# Fitting an antibody to a gluconate 2-dehydrogenase subunit 3 family protein

How can an antibody hold a surface where acidic and basic side chains, hydrophobic patches and exposed backbone lie side by side? Each needs a different partner, all within a small space. That is the problem posed by the helices and loops of this site, on a gluconate 2-dehydrogenase subunit 3 family protein from Alteromonadaceae.

Target sequence: MNMSRRDALKTLMLGSGVALASSSLLSVANRVYAAVAKGEAMDLAFLKADQAKDIELMTHIILPKSAELPGAQDVAIVPFIDAVYAKLMSAEEQEKFLRGLSLVQKQFREEQGASFSQASEDARVSFISALYNLPESDKWETLKLIDLSQAPAGKEDIYHLYHFLFNLRALTLEGYFNSELVGESVTAYLPVPGPYDADMTIDENTRVWSIN

Starting antibody Fv: VH: QVQLTESGPGLVAPSQSLSITCTVSGFLLSYSAVHWVRQPPGKGLEWLVVIRGGGITSYNSALKSRLSISKDNSKSQVFLKMNSLQTDDTAMYYCARGKELSYWGQGTTLTVSS VL: DIELTQSPATLSVTPGDSVSLSCRASQSVDDELHWYQQKSHESPRLLIKYATESMSGIPSRFSGSGSGTDFTLSINSVETEDFGMYFCQQSDDDTFTFGGGTKLEIK

This is the structural model for those sequences.
Amino acid sequence: MNMSRRDALKTLMLGSGVALASSSLLSVANRVYAAVAKGEAMDLAFLKADQAKDIELMTHIILPKSAELPGAQDVAIVPFIDAVYAKLMSAEEQEKFLRGLSLVQKQFREEQGASFSQASEDARVSFISALYNLPESDKWETLKLIDLSQAPAGKEDIYHLYHFLFNLRALTLEGYFNSELVGESVTAYLPVPGPYDADMTIDENTRVWSIN
Amino acid sequence: QVQLTESGPGLVAPSQSLSITCTVSGFLLSYSAVHWVRQPPGKGLEWLVVIRGGGITSYNSALKSRLSISKDNSKSQVFLKMNSLQTDDTAMYYCARGKELSYWGQGTTLTVSS
Amino acid sequence: DIELTQSPATLSVTPGDSVSLSCRASQSVDDELHWYQQKSHESPRLLIKYATESMSGIPSRFSGSGSGTDFTLSINSVETEDFGMYFCQQSDDDTFTFGGGTKLEIK
């Protein structure tokens, strides 16, 4: 059996032990990004428009644009996430994601007195950053929790909240690095050839983890 | 659930400027192209302009010097401006979604008359 | 700009007739041609996208064919609600040109 180490490492791990093949994710990304670039009408298949707007704003916080490098706003991340959930995720996984989104929206409204999309950018950034910025011990417990196939009794809210946040970040990063724009731009600014590494990456230490 | 709705001034004097707004719902402007198309009374359809999800625009070459399009993604609004109006600019003005124009608004009438 | 020539300009028929509407492009637009119906006092409605793809909810009596420069919209057994204007449009380049239209009217 000639299974390469690259093939074994080419999966995206999501909450509840879900694993998606990178080839499937790339196929979805290529179709979605081409359609958006061509200006084709692409209907949301999973998200409602108001849900998609809130997720869009969250992705801009996860991967902000800088003067030097593109951000999530330069890539059709939300149509990519929508298509992944519509085509590759079960109804149960779809429900977990939407329940977690609803909890973020509810918590934001309770703390800020306004809906997520109507609030100031500073309020959104502070709120989302606080959710992702957990103490190290809480990060490990949260990762163990969301890896369960179902929420434990008495932990439904924290399970769904962090299941959503984990999957949102994972898919935002996947969609970003599967884009042709990022490959062209990152290659132009980083003279080292090949894939993104830890010393030069915009996704691990400068953009995503700075929120953490 | 996709909807587009045009709003504009209705009546404008010659040489003035048109400003009309397309308000959309059921989709995000960040990822969808929106076109403007007009139809003079009793005549055919004339494509005017597109603004794409990423903000890239293309204009009808005959009208380009008088047209400008912009949008506000957060307000779900697309704005069309046309300068130096003449009486033959009298038409129904539509906004439509996607390059295959799969969804249309009801249109807003512009009359250019002194 | 790519010109689209529609023929005939007017087509007078009796309900139950089958008809074909022609759209010719001045240069190849591959399959990037779309067909619209417009009834009196209504917005246009997309019938067929990409030359042959019927939109959801469009009656099966409508069909599109052709590629390159010559395109046809066919209506099998015209019904009274089908009378109105029919337009073609290309999306192969950034001019998005419409044809002049064909009026389908009752004889």
């Amino acid at each position: 059996m000639n299974m390469s180490r690259r093939d074994a490492l080419k999966t995206l791990m999501l909450g509840s032990g879900v694993a998606l093949a990178s080839s499937s994710l790339l196929s979805v990304a290529n179709r979605v990004y081409a359609a958006v670039a061509k200006g084709e009408a692409m209907d949301l298949a999973f998200l409602k428009a108001d849900q998609a707007k809130d997720i869009e704003l969250m992705t801009h916080i996860i991967l902000p644009k800088s003067a030097e490098l593109p951000g999530a706003q330069d890539v059709a991340i939300v149509p990519f996430i929508d298509a992944v959930y519509a085509k590759l995720m079960s109804a149960e996984e779809q429900e977990k994601f939407l329940r977690g989104l609803s909890l973020v929206q509810k918590q934001f409204r309770e703390e800020q007195g306004a809906s997520f999309s109507q609030a100031s950018e500073d309020a959104r950034v502070s709120f989302i950053s606080a959710l992702y910025n957990l103490p190290e011990s809480d990060k490990w417990e949260t990762l163990k929790l969301i890896d369960l196939s179902q929420a434990p009794a008495g932990k439904e809210d924290i399970y769904h909240l962090y299941h959503f946040l984990f999957n949102l970040r994972a898919l935002t990063l996947e969609g970003y690095f599967n884009s042709e724009l990022v490959g062209e731009s990152v290659t132009a600014y980083l003279p080292v050839p090949g894939p993104y590494d830890a010393d030069m990456t915009i996704d691990e230490n400068t953009r995503v983890w700075s929120i953490n | 659930q996709v909807q587009l709705t045009e709003s504009g001034p209705g009546l404008v004097a010659p040489s003035q400027s048109l400003s009309i707004t397309c308000t959309v719902s059921g989709f995000l402007l960040s990822y969808s192209a929106v076109h403007w198309v007009r139809q003079p009374p009793g005549k055919g359809l004339e494509w005017l302009v597109v603004i794409r999800g990423g903000g890239i625009t293309s204009y009808n070459s005959a009208l380009k010097s008088r047209l400008s399009i912009s949008k506000d993604n957060s307000k779900s609004q697309v704005f069309l401006k046309m300068n130096s109006l003449q009486t033959d600019d009298t038409a129904m003005y539509y906004c439509a979604r996607g390059k295959e124009l799969s969804y249309w608004g009801q249109g807003t009438t512009l009359t250019v008359s002194s | 700009d790519i010109e689209l020539t529609q023929s005939p300009a007017t087509l007078s028929v009796t309900p139950g007739d089958s008809v074909s509407l022609s759209c010719r492009a001045s240069q190849s637009v591959d399959d990037e041609l779309h067909w619209y119906q417009q009834k009196s006092h209504e917005s246009p409605r997309l019938l067929i996208k990409y030359a042959t793809e019927s939109m959801s909810g469009i009656p099966s009596r409508f069909s599109g064919s052709g590629s390159g420069t010559d395109f046809t919209l066919s209506i099998n057994s015209v019904e009274t609600e089908d009378f109105g204007m029919y337009f073609c449009q290309q999306s192969d380049d950034d001019t998005f040109t419409f044809g002049g239209g064909t009026k389908l009217e009752i004889k």

Every structure and every verdict on binding here comes from computation, not experiment. Residues are numbered sequentially along each chain, rather than by an antibody numbering scheme.

At the start, the heavy chain makes the contacts. In CDR-H1, L28 rests against target A52 and K53, S30 and Y31 hydrogen-bond to target E56, and Y31 also lies against target A76, V78 and P79. In CDR-H3, R97 forms a salt bridge with target D43, while R97, K99 and E100 hydrogen-bond to the target backbone at M42, G39 and A41, respectively.

Each design is compared with the parent sequence, meaning the best one so far.

## Design 1

Q: What happens with G to L at heavy position 98 and Y to P at heavy position 103?

A: Predicted affinity decreases sharply. In the parent, these CDR-H3 residues only graze the target, G98 at G39, E40 and A41, and Y103 at D43. The variant cannot be placed reliably. Leucine may crowd the loop and proline may distort its backbone, but their effects cannot be separated.

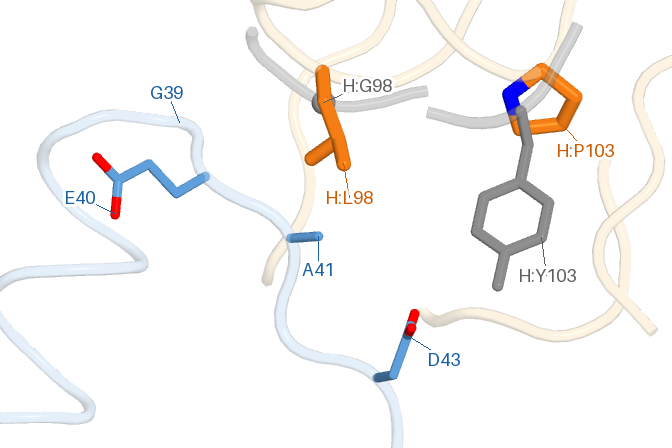
Heavy G98L and Y103P near target G39, E40, A41 and D43, with old side chains gray, new ones orange and target residues blue. These views use one predicted model apiece and draw its polar contacts as dashes; the text follows the consensus of the predictions, so the two can differ.

## Design 2

Q: What does V to I at heavy position 34 do?

A: It is predicted to improve binding greatly, and this design becomes the parent. Neither side chain at this CDR-H1 position touches the target consistently. Elsewhere, heavy L28 gains contact with target E56, heavy E100 with target E40, and heavy Y103 with target D43. The extra carbon may act indirectly, by settling the antibody's loops.

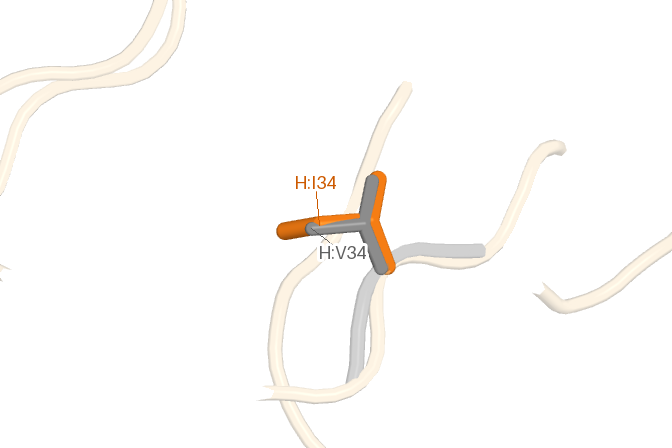
Heavy V34I, with no target residue near enough to draw.

## Design 3

Q: How does E to G at heavy position 100 fare?

A: This design is expected to be a weaker binder. The glutamate lies against target E40 and hydrogen-bonds to the backbone of target A41, whereas glycine keeps no lasting contact. Heavy K99 also loses its packing against target G39. A new contact between heavy Y103 and target A41 apparently cannot compensate.

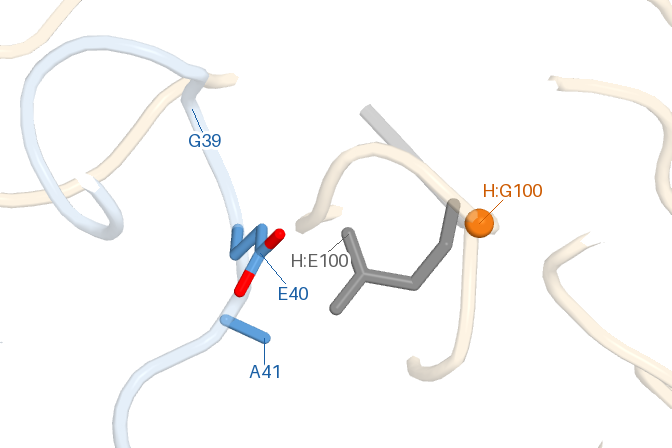
Heavy E100G beside target G39, E40 and A41.

## Design 4

Q: What follows from L to F at heavy position 28?

A: The mutation is predicted to destabilize the complex severely. Leucine fits against target A52, K53 and E56 on a helix, while phenylalanine yields no dependable binding geometry. Both are hydrophobic, so shape may be the issue: a broad, rigid ring might not fit where a branched chain does.

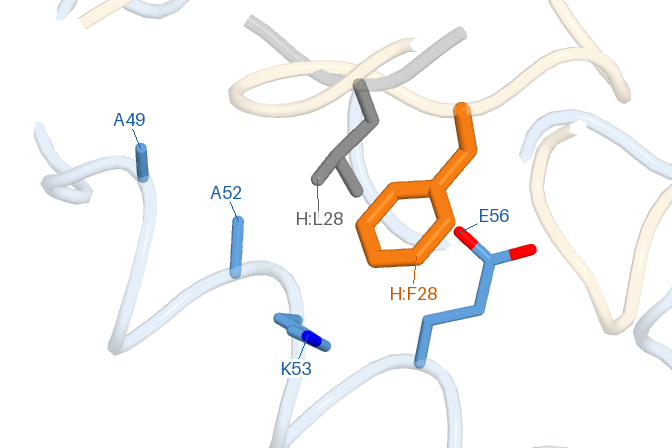
Heavy L28F beside target A49, A52, K53 and E56.

## Design 5

Q: What about E to D at heavy position 100 with Y to F at heavy position 103?

A: The pair underperforms badly in silico. In the parent, heavy E100 reaches the backbone of target A41, and heavy Y103 touches and hydrogen-bonds to target D43. The variant's placement is uncertain. A shorter acid and a missing hydroxyl could each cost a hydrogen bond.

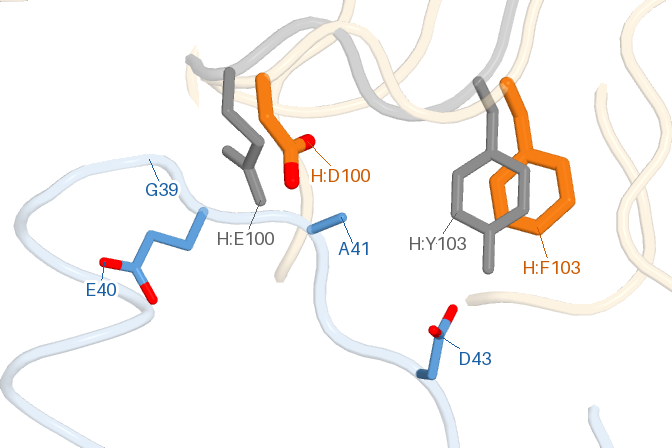
Heavy E100D and Y103F with target G39, E40, A41 and D43.

## Design 6

Q: What comes of L to D at heavy position 28 and E to K at heavy position 100?

A: Predicted affinity decreases steeply, and no trustworthy complex emerges. Aspartate would replace a hydrophobic contact with a negative charge near target E56. Lysine cannot accept a hydrogen bond from the backbone of target A41, as glutamate can. Either mutation could be responsible.

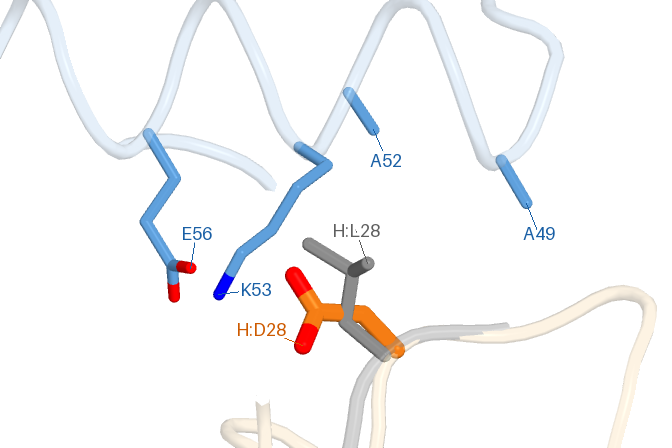
Heavy L28D, overlaid on the parent's pose, with target A49, A52, K53 and E56.

## Design 7

Q: How do S to A at heavy position 30 and E to D at heavy position 100 perform?

A: Together they are predicted to impair binding heavily, with no convincing pose. Alanine lacks the hydroxyl that bonds to target E56, and aspartate may fall short of target A41. Because both change at once, the value of the serine alone remains unknown.

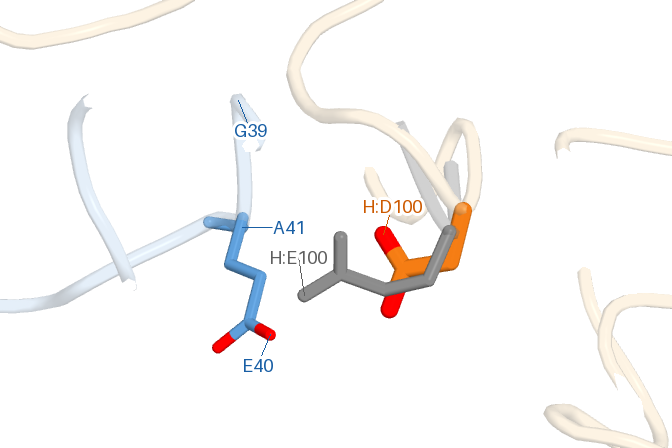
Heavy E100D near target G39, E40 and A41.

## Design 8

Q: What results from G to L at heavy position 98 plus E to D at heavy position 100?

A: A much weaker binder is expected. Both positions face target G39, E40 and A41 in the parent, but the variant finds no reliable fit. Every design with either mutation fares poorly, which casts suspicion on both, although neither is tested alone.

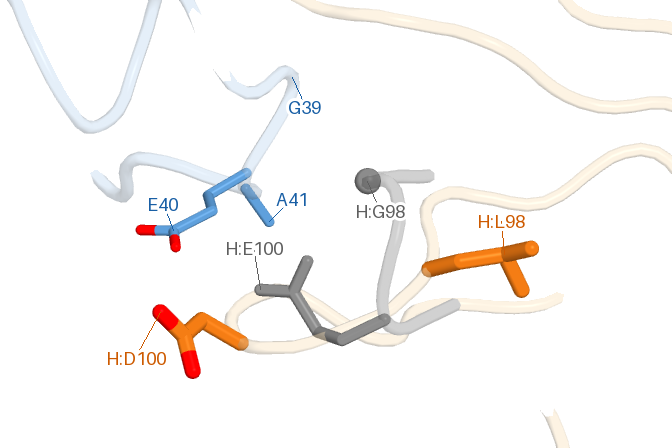
Heavy E100D and G98L, overlaid on the parent's pose, with target G39, E40 and A41.

## Design 9

Q: What is the effect of G to L at heavy position 54 and S to D at heavy position 102?

A: Predicted affinity increases, and both mutations enter the parent sequence. Glycine in CDR-H2 has no regular target contact, but leucine reaches target V36, D74 and V75. Heavy position 102 just brushes target A41 before and after. Heavy E100 gains packing against target A41, while heavy L28, R97 and K99 lose it against target E56, A41 and K38, respectively. Covering the valines is a plausible source of the gain, though the leucine is not tested separately.

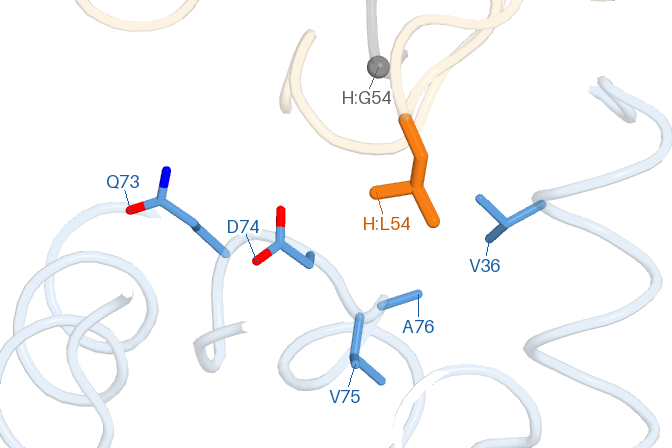
Heavy G54L with target V36, Q73, D74, V75 and A76.

## Design 10

Q: What happens with S to N at heavy position 32 and D to N at light position 30?

A: This design outperforms the parent in silico and replaces it. Heavy S32 makes no consistent contact, whereas N32 lies against target M42 and hydrogen-bonds to its backbone, a role that suits an amide. Heavy Y31 shifts from target E56, A76 and V78 toward M42 and L44, and heavy L28 regains target E56. Light position 30, in CDR-L1, stays clear of the target. The heavy mutation is therefore the likelier contributor, though removing a negative charge could also matter.

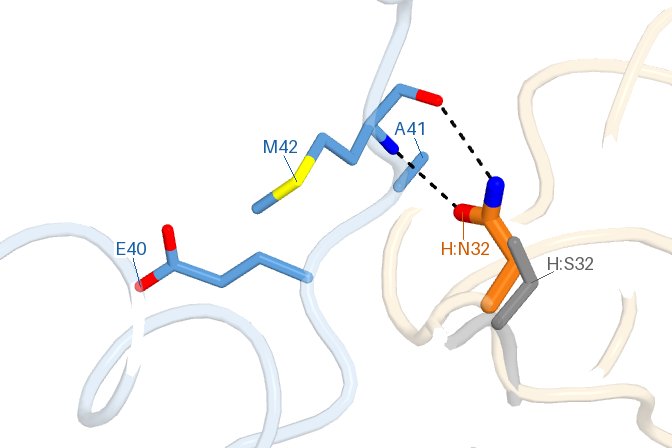
Heavy S32N beside target E40, A41 and M42.

## Design 11

Q: How do R to Y at heavy position 97 and E to W at heavy position 100 fare?

A: They are predicted to destabilize the complex markedly, leaving its geometry unresolved. Tyrosine cannot reproduce the arginine's salt bridge to target D43, and the parent's backbone bonds to target M42 and A41 are also at risk. Two aromatic rings may be a poor match for this polar loop.

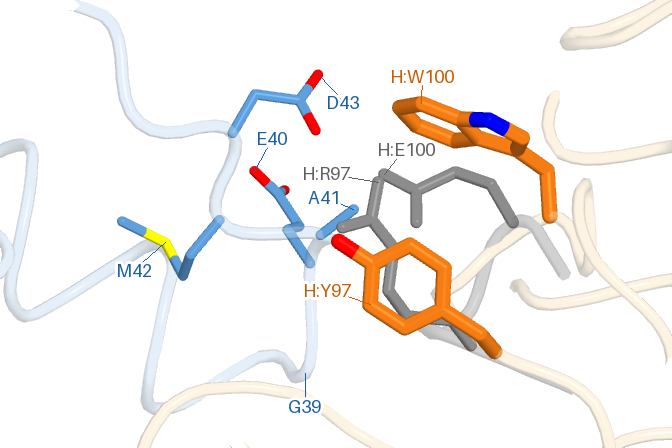
Heavy R97Y and E100W with target G39, E40, A41, M42 and D43.

## Design 12

Q: What does N to S at light position 30 do?

A: Predicted affinity is essentially unchanged, so the parent stays. Neither small polar residue makes lasting contact with the target, consistent with a tolerant position.

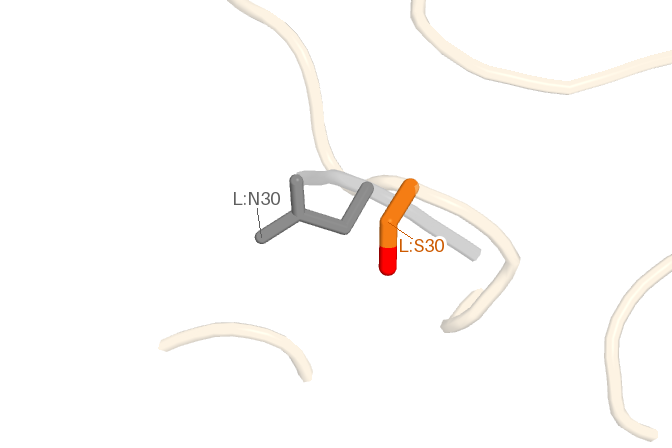
Light N30S, with no target residue within drawing range.

## Design 13

Q: What follows from Y to F at heavy position 31 and G to S at heavy position 98?

A: The design performs about level with the parent in silico and is not adopted. Phenylalanine keeps the tyrosine's contacts with target M42, L44 and P79 and adds V36 and V78. Serine rests against target A41, which glycine only skims, and heavy L28 gains target A49. However, heavy N32 loses packing against target M42, heavy E100 loses it against target E40 and A41, and heavy D102 sits near the like-charged target D43. Gains and losses may cancel.

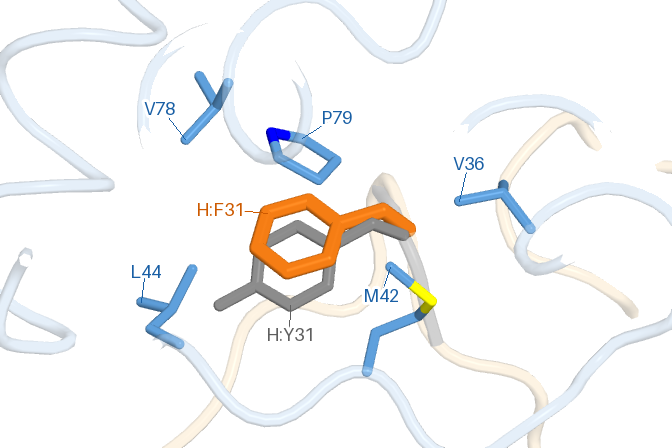
Heavy Y31F among target V36, M42, L44, V78 and P79.

## Design 14

Q: What about E to Y at heavy position 100?

A: It is predicted to impair binding, and the parent is retained. Tyrosine still touches target A41 and hydrogen-bonds to its backbone, but loses the contact with target E40. That bond alone thus seems insufficient, and glutamate's length and flexibility may also count.

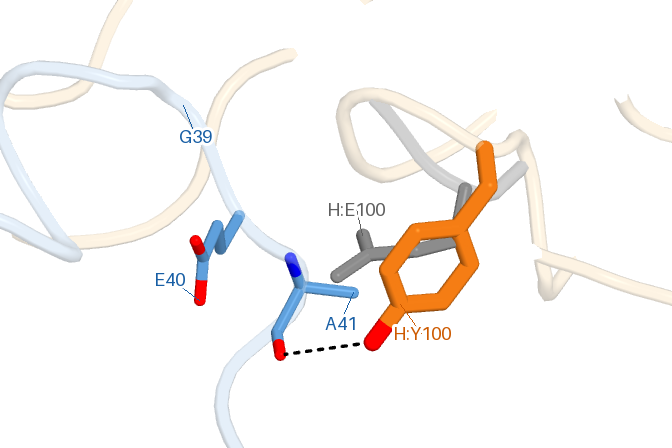
Heavy E100Y beside target G39, E40 and A41.

## What this target wants

Design 10 is the best overall, with a confidently modelled interface and far stronger predicted binding than the start. It carries heavy S32N, V34I, G54L and S102D, plus light D30N.

Final sequence: VH: QVQLTESGPGLVAPSQSLSITCTVSGFLLSYNAIHWVRQPPGKGLEWLVVIRGLGITSYNSALKSRLSISKDNSKSQVFLKMNSLQTDDTAMYYCARGKELDYWGQGTTLTVSS VL: DIELTQSPATLSVTPGDSVSLSCRASQSVNDELHWYQQKSHESPRLLIKYATESMSGIPSRFSGSGSGTDFTLSINSVETEDFGMYFCQQSDDDTFTFGGGTKLEIK

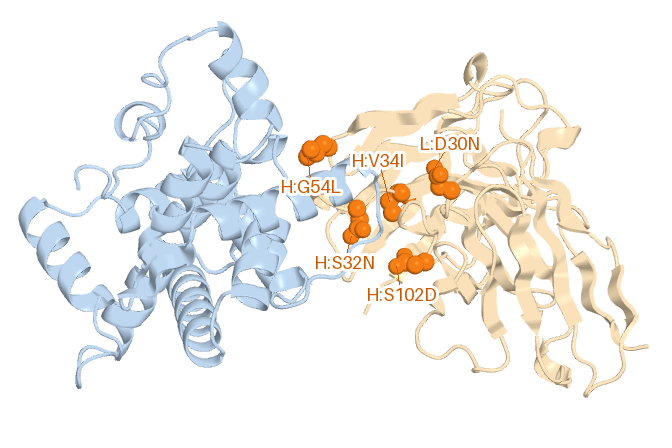
The final complex, target pale blue and antibody pale orange, with side chains that differ from the start as orange spheres.

The predictions favor a heavy chain that grips the target loop from G39 to D43 through polar contacts: R97 for the salt bridge, and N32, R97, K99 and E100 for bonds to the backbone. Around these, they favor heavy L28 against the target helix, the hydroxyl of heavy S30 at target E56, an aromatic ring at heavy 31 over target M42, L44 and P79, and heavy L54 against target V75. Isoleucine is preferred to valine at heavy 34, despite making no steady contact itself.

They disfavor phenylalanine at heavy 28 and glycine or tyrosine at heavy 100, where no tested design improves on keeping glutamate. With less certainty, since these appear only in pairs, they also disfavor aspartate at heavy 28, leucine at heavy 98, and replacing heavy S30, R97 or Y103.